Side-chain replacements in a nanobody designed against archaeal Alba

The starting design was a 124-residue nanobody modelled against Alba, a DNA/RNA-binding protein from Archaea. All structures and binding outcomes described here came from computational prediction, and none was measured.

Target sequence: MSAQPSSIYIGKKPLLNYVLAAMINFNSGVDTVILKARGNMIGKAVDVARMVIERMLNTVKIEDIKIDSEFIEQEGGGKRRVSTIEITLKHELA

Starting design: QVQLQESGGGLVQTGGSLRLSCKASGRIFIIYIMAWSRQAPGKQREFVASINPVDGNTYYSGSVKGRFTVSRDNAKETVYLQMNDLKPEDSAVYYCAAKLPDLGDLVKGGKTYWGRGTQVTVSS

Residues were numbered sequentially along each chain, without an antibody numbering scheme. The nanobody sat mainly on a target helix presenting Leu20, Ala21, Met23 and Ile24. Its CDR1 loop (Arg27, Ile28, Ile30 and Ile31) covered the end near target Asn27, and Val54 of CDR2 touched target Leu20. CDR3 contributed Leu100, Leu103, Leu106 and Val107, along with a salt bridge from Asp105 to target Lys13. Each step altered the working design, meaning the best binder predicted up to that point.

The first step changed isoleucine 31 to glycine and leucine 100 to tyrosine, and predicted affinity decreased. Ile31 had rested against target Leu20, Met23, Ile24 and Asn27, and Leu100 against Ile24. Glycine has no side chain to cover that largely nonpolar patch, but the variant could not be placed reliably, so its contacts were unknown.

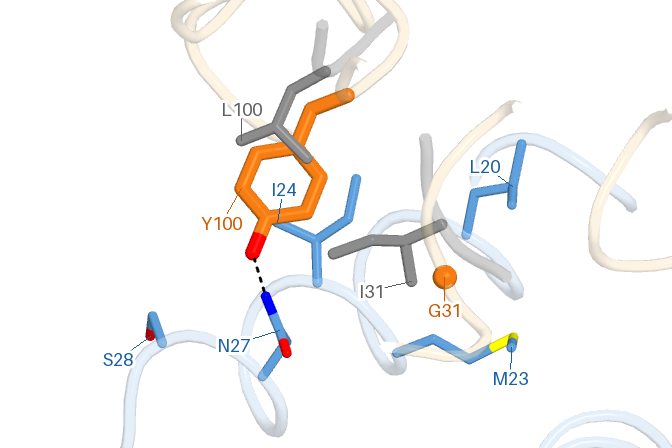
Isoleucine 31 to glycine and leucine 100 to tyrosine near target Leu20, Met23, Ile24 and Asn27, with old side chains gray, new ones orange and target residues blue. These views use one predicted model apiece and draw its polar contacts as dashes; only those that persist from model to model count as bonds in the text.

With leucine 100 to tyrosine alone, the variant looked like neither a better nor a worse binder in the model, and it was not kept. Its position was also uncertain, but the neutral result suggested that removing Ile31 had caused the preceding loss.

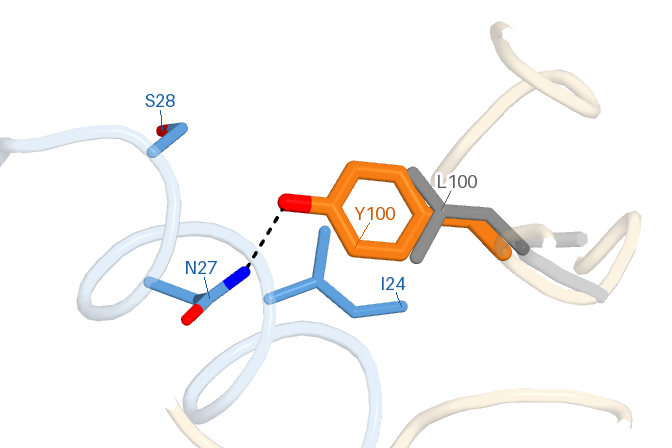
Leucine 100 to tyrosine near target Ile24, Asn27 and Ser28.

When valine 54 to tyrosine and leucine 103 to histidine were introduced, predicted affinity fell. Both original residues had touched target Leu20, and Leu103 also met Ala21. Bulkier or more polar rings may have suited this surface poorly, but no dependable arrangement emerged and the two effects could not be separated.

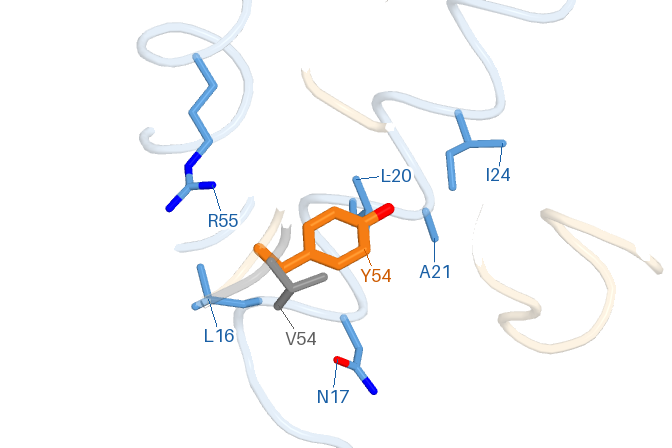
Valine 54 to tyrosine near target Leu16, Leu20 and Arg55, with the variant laid onto the earlier design's pose.

The next step changed valine 54 to isoleucine, and computed affinity was maintained. The slightly longer hydrophobic side chain offered no evident advantage beside target Leu20, although its contacts were unresolved. The starting design remained the working design.

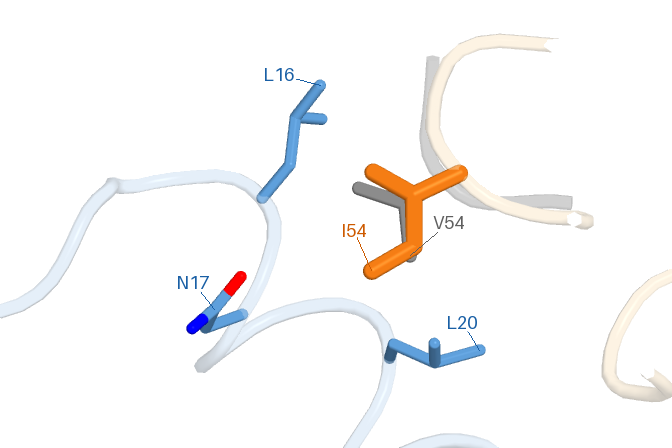
Valine 54 to isoleucine near target Leu16, Asn17 and Leu20.

The valine 54 to glycine variant looked like a better binder in the prediction and became the working design. Gly54 gave up the contact with target Leu20 and only grazed Leu16 and Arg55. Binder Ile31 also lost Leu20, and binder Arg27 no longer lay against target Asn27. These losses did not explain the gain, though glycine may have let CDR2 settle more comfortably.

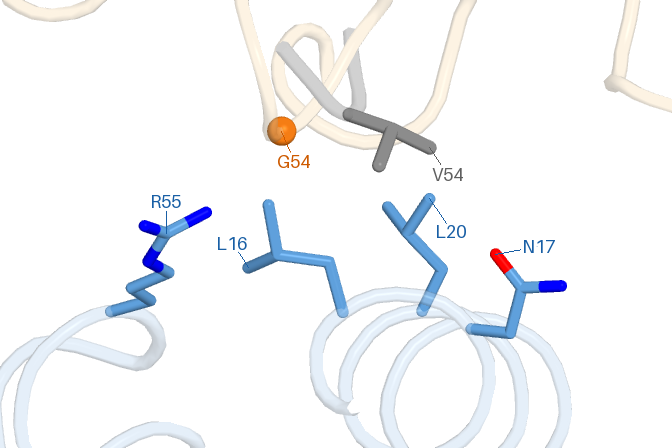
Valine 54 to glycine near target Leu16, Leu20 and Arg55.

When isoleucine 28 was changed to leucine, predicted affinity rose, and the replacement was carried forward. Ile28 had touched target Asn27 and Met56. Leu28 left Met56 but stayed against Asn27 and formed a hydrogen bond to it through its own backbone. Moving the side-chain branch away from the backbone may have helped CDR1 fit here.

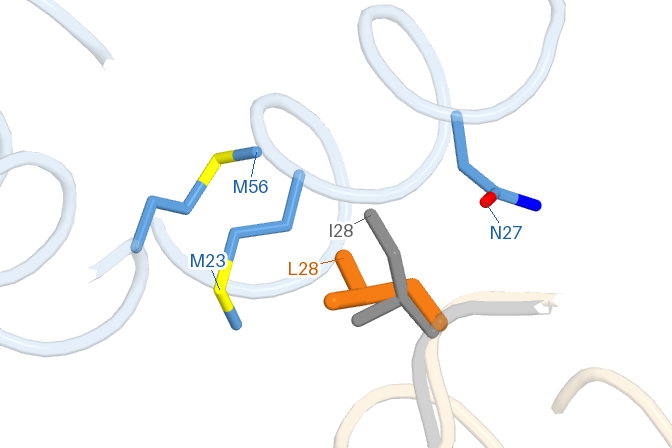
Isoleucine 28 to leucine near target Met23, Asn27 and Met56.

The following step changed arginine 27 to lysine and isoleucine 31 to methionine, and predicted affinity decreased sharply. Lys27 lay against target Asn27, which the arginine had by then only brushed, and Met31 kept the isoleucine's contacts with Met23, Ile24 and Asn27. Binder Leu28, however, lost its packing against Asn27, suggesting that the pair had disturbed the seating of CDR1.

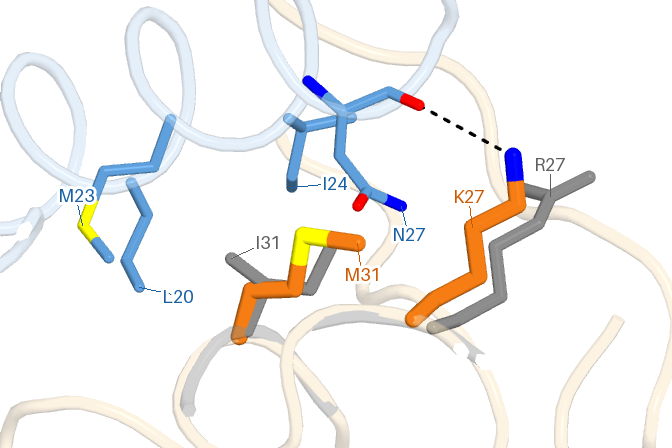
Arginine 27 to lysine and isoleucine 31 to methionine near target Met23, Ile24 and Asn27.

With isoleucine 30 to serine and leucine 103 to isoleucine, the modelled variant looked like a worse binder. Ile30 had lain against target Met23 and Arg55, whereas the small, polar serine only skimmed Leu20 and Met23. Ile103 kept Asn17 and Leu20 but lost Ala21, and binder Leu106 lost target Asn17. Thinner packing in either loop could have been responsible.

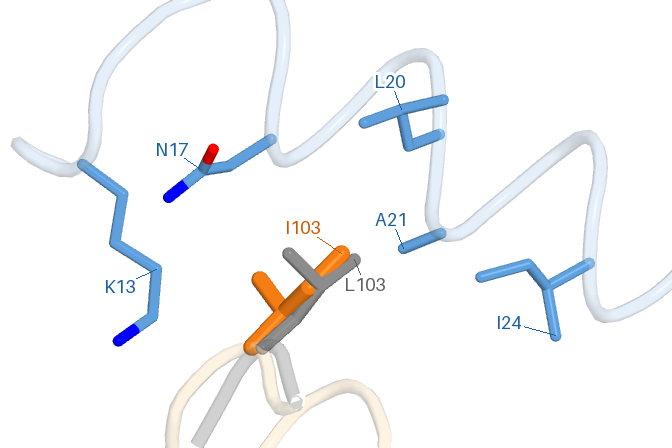
Leucine 103 to isoleucine near target Asn17, Leu20 and Ala21.

When leucine 100 to tyrosine was put into the working design, which now carried Leu28 and Gly54, predicted affinity fell. Tyr100 kept the contact with target Ile24 and added a hydrogen bond to Asn27, so the contacts did not account for the decline. The replacement had been neutral earlier, so its effect apparently depended on the surrounding sequence.

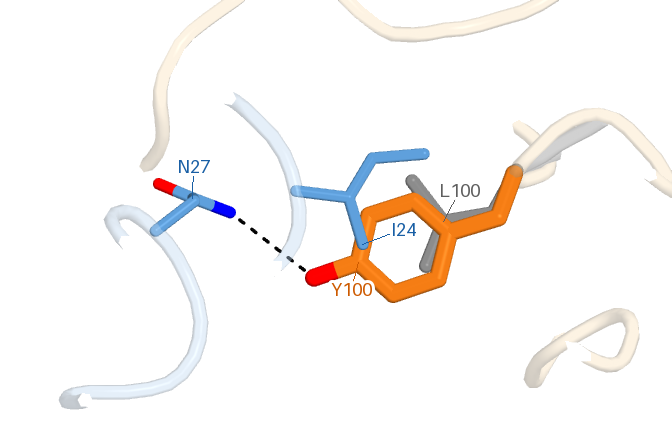
Leucine 100 to tyrosine near target Ile24 and Asn27.

Another step changed leucine 28 to phenylalanine and aspartate 105 to tyrosine, and computed affinity decreased greatly. Phe28 touched target Asn27 and Met56 but lacked the backbone hydrogen bond. Tyr105 rested against target Lys13 but, being uncharged, could not replace the salt bridge. Either lost interaction might have mattered.

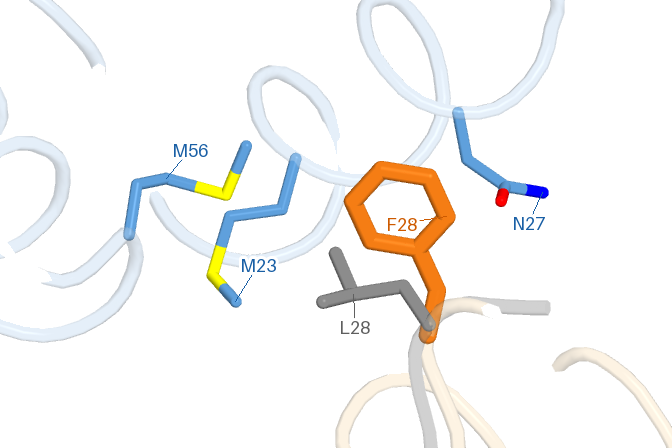
Leucine 28 to phenylalanine near target Met23, Asn27 and Met56.

The tyrosine 32 to isoleucine variant looked like a much worse binder in the prediction. Tyr32 had made only glancing contact with target Asn27, and the variant had no well-defined placement. So little direct contact hardly explained the loss, and the aromatic ring may instead have supported the binder's own loops.

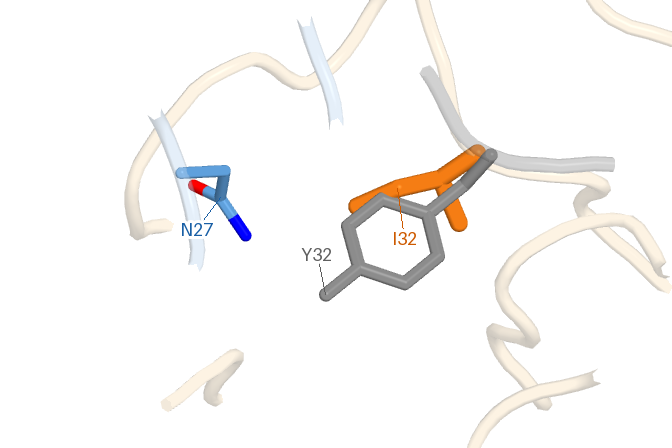
Tyrosine 32 to isoleucine near target Asn27.

When valine 107 was changed to proline, predicted affinity fell steeply. Val107 had covered target Ala21 and Ile24, and the variant could not be positioned with confidence. Proline restricts the backbone and lacks an amide hydrogen, so it may have distorted this part of CDR3.

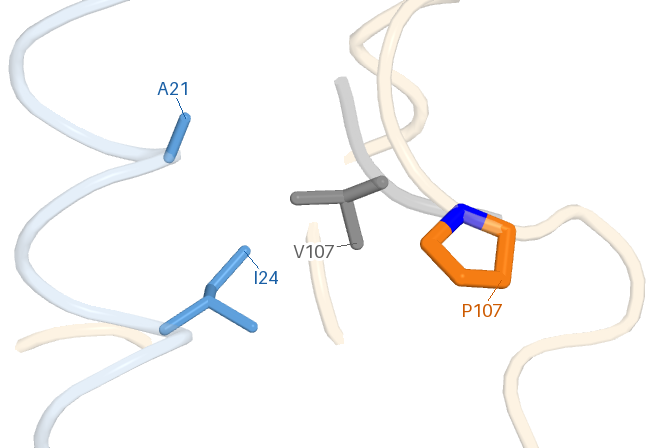
Valine 107 to proline near target Ala21 and Ile24.

The next step changed leucine 103 to valine and leucine 106 to valine, and predicted affinity decreased markedly. Leu103 had reached target Asn17, Leu20 and Ala21, while Leu106 spanned Lys13, Asn17, Tyr18 and Ala21. The shorter valines probably covered this stretch less well, although the model left their contacts undetermined.

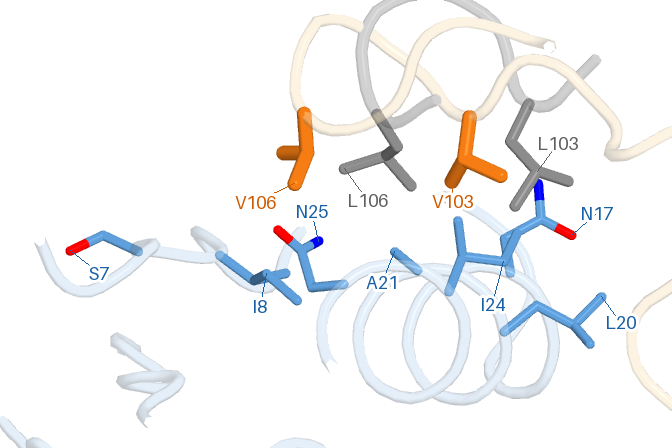
Leucine 103 to valine and leucine 106 to valine near target Asn17, Leu20 and Ala21.

With leucine 100 to proline and leucine 103 to aspartate, the variant looked like a far worse binder in the model, and its placement was unreliable. The leucines had covered target Ile24, Leu20 and Ala21, with Leu103 also meeting Asn17. A constrained backbone or a charge against this nonpolar surface could each have been costly.

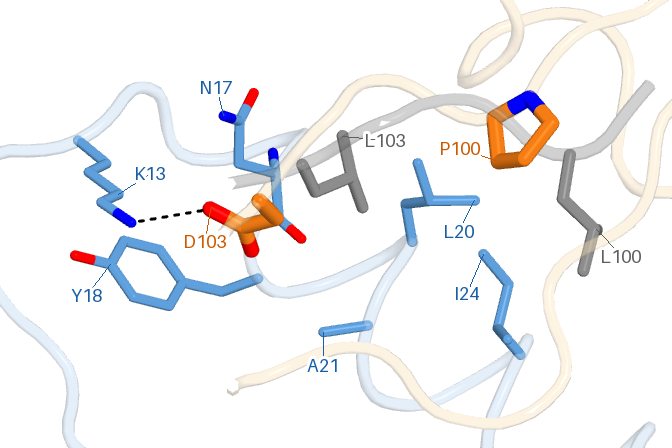
Leucine 100 to proline and leucine 103 to aspartate near target Leu20, Ala21 and Ile24.

When leucine 106 was changed to tyrosine, computed affinity fell sharply. Tyr106 abandoned the leucine's site among target Lys13, Asn17, Tyr18 and Ala21, instead touching Ile8 and hydrogen bonding to the backbone of Tyr9. Binder Leu28 also lost both its packing and its hydrogen bond with target Asn27. The ring appeared not to fit the original site and may have shifted the whole binder.

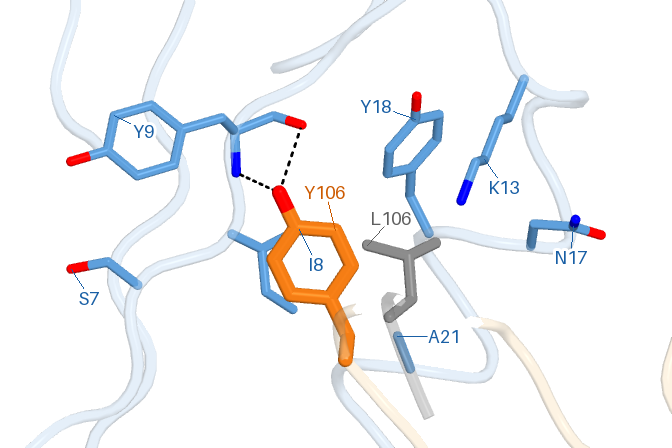
Leucine 106 to tyrosine near target Ile8, Tyr9, Lys13, Asn17, Tyr18 and Ala21.

The following step changed arginine 27 to leucine and valine 107 to tryptophan. Predicted affinity increased, and both replacements entered the working design. Leu27 made no lasting target contact, where the arginine had made little. Trp107 lay against target Ile24 but no longer met Ala21. Binder Ile31 regained target Leu20, while Leu28 lost its backbone hydrogen bond. Broader hydrophobic coverage may have helped, but neither replacement was tested alone.

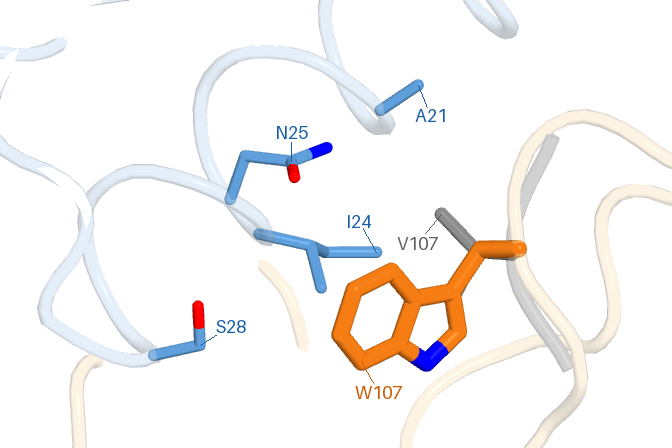
Valine 107 to tryptophan near target Ala21, Ile24, Asn25 and Ser28.

The leucine 28 to threonine variant looked like a much worse binder in the prediction. Thr28 exchanged packing against target Asn27 for a hydrogen bond to it, and binder Asp55 gained contact with target Leu16. A small polar side chain apparently could not substitute for the leucine's nonpolar bulk.

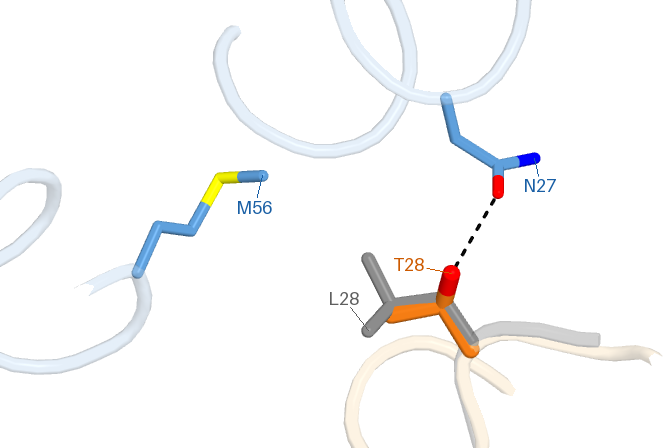
Leucine 28 to threonine near target Asn27 and Met56.

When isoleucine 31 to tyrosine and glycine 54 to methionine were introduced, predicted affinity fell heavily. Ile31 had fitted against target Leu20, Met23, Ile24 and Asn27, while Gly54 lay lightly beside Leu16 and Arg55. Added bulk at either site may have crowded the interface, but no trustworthy arrangement was obtained.

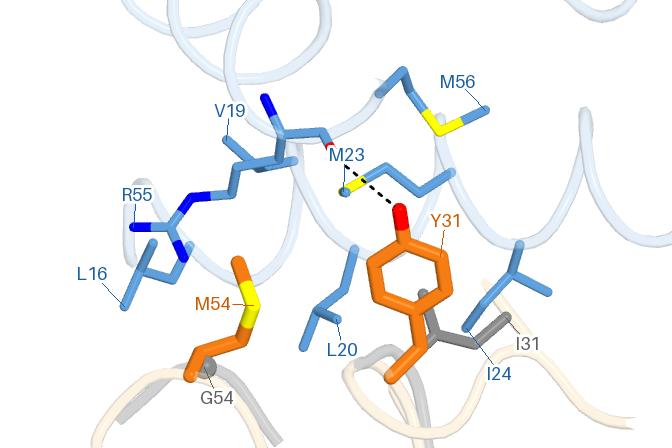
Isoleucine 31 to tyrosine and glycine 54 to methionine near target Leu16, Leu20, Met23, Ile24 and Arg55.

A further step changed aspartate 105 to tyrosine alone, and predicted affinity decreased greatly. Although the variant's position was uncertain, it lacked the negative charge that had paired with target Lys13. This suggested that the salt bridge was important and that its removal had contributed to the earlier loss alongside Phe28.

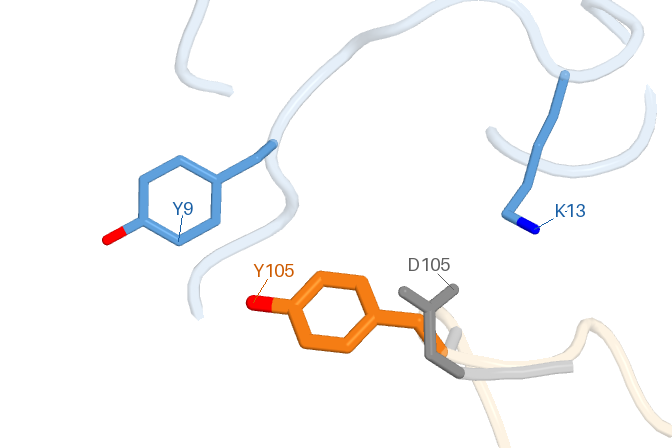
Aspartate 105 to tyrosine near target Tyr9 and Lys13, with the variant laid onto the earlier design's pose.

The best design overall carried arginine 27 to leucine, isoleucine 28 to leucine, valine 54 to glycine and valine 107 to tryptophan. It was predicted to bind far better than the starting design, with moderate confidence in the modelled interface. Binder Pro53 and Pro101 also touched target Leu20 and Ile24, respectively.

Final design: QVQLQESGGGLVQTGGSLRLSCKASGLLFIIYIMAWSRQAPGKQREFVASINPGDGNTYYSGSVKGRFTVSRDNAKETVYLQMNDLKPEDSAVYYCAAKLPDLGDLWKGGKTYWGRGTQVTVSS

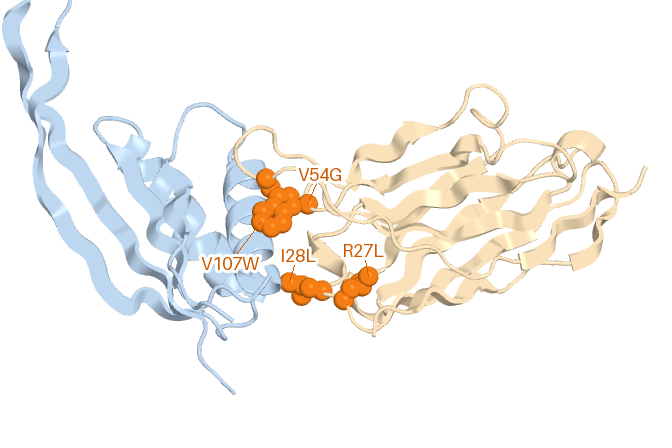
The final complex, with the target pale blue, the binder pale orange and the side chains that differ from the start shown as orange spheres.

Overall, the predictions favored close hydrophobic coverage of the target helix around Leu20, Ala21, Met23 and Ile24, with binder Asp105 pairing with target Lys13 at one end and Leu28 resting against target Asn27 at the other. The interface was carried by medium-sized aliphatic side chains: isoleucine at binder positions 30 and 31 and leucine at 100, 103 and 106, although several of these were varied only in pairs. The models preferred glycine at 54, retention of Tyr32, and tryptophan at 107 together with leucine at 27. They disfavored proline in place of the CDR3 contact residues tested, shorter or polar side chains on the hydrophobic patch, tyrosine at 106 and loss of the charge at 105. New side-chain hydrogen bonds from positions 28, 100 and 106 all accompanied weaker predicted binding, so an added polar contact was not by itself a reason to keep a replacement.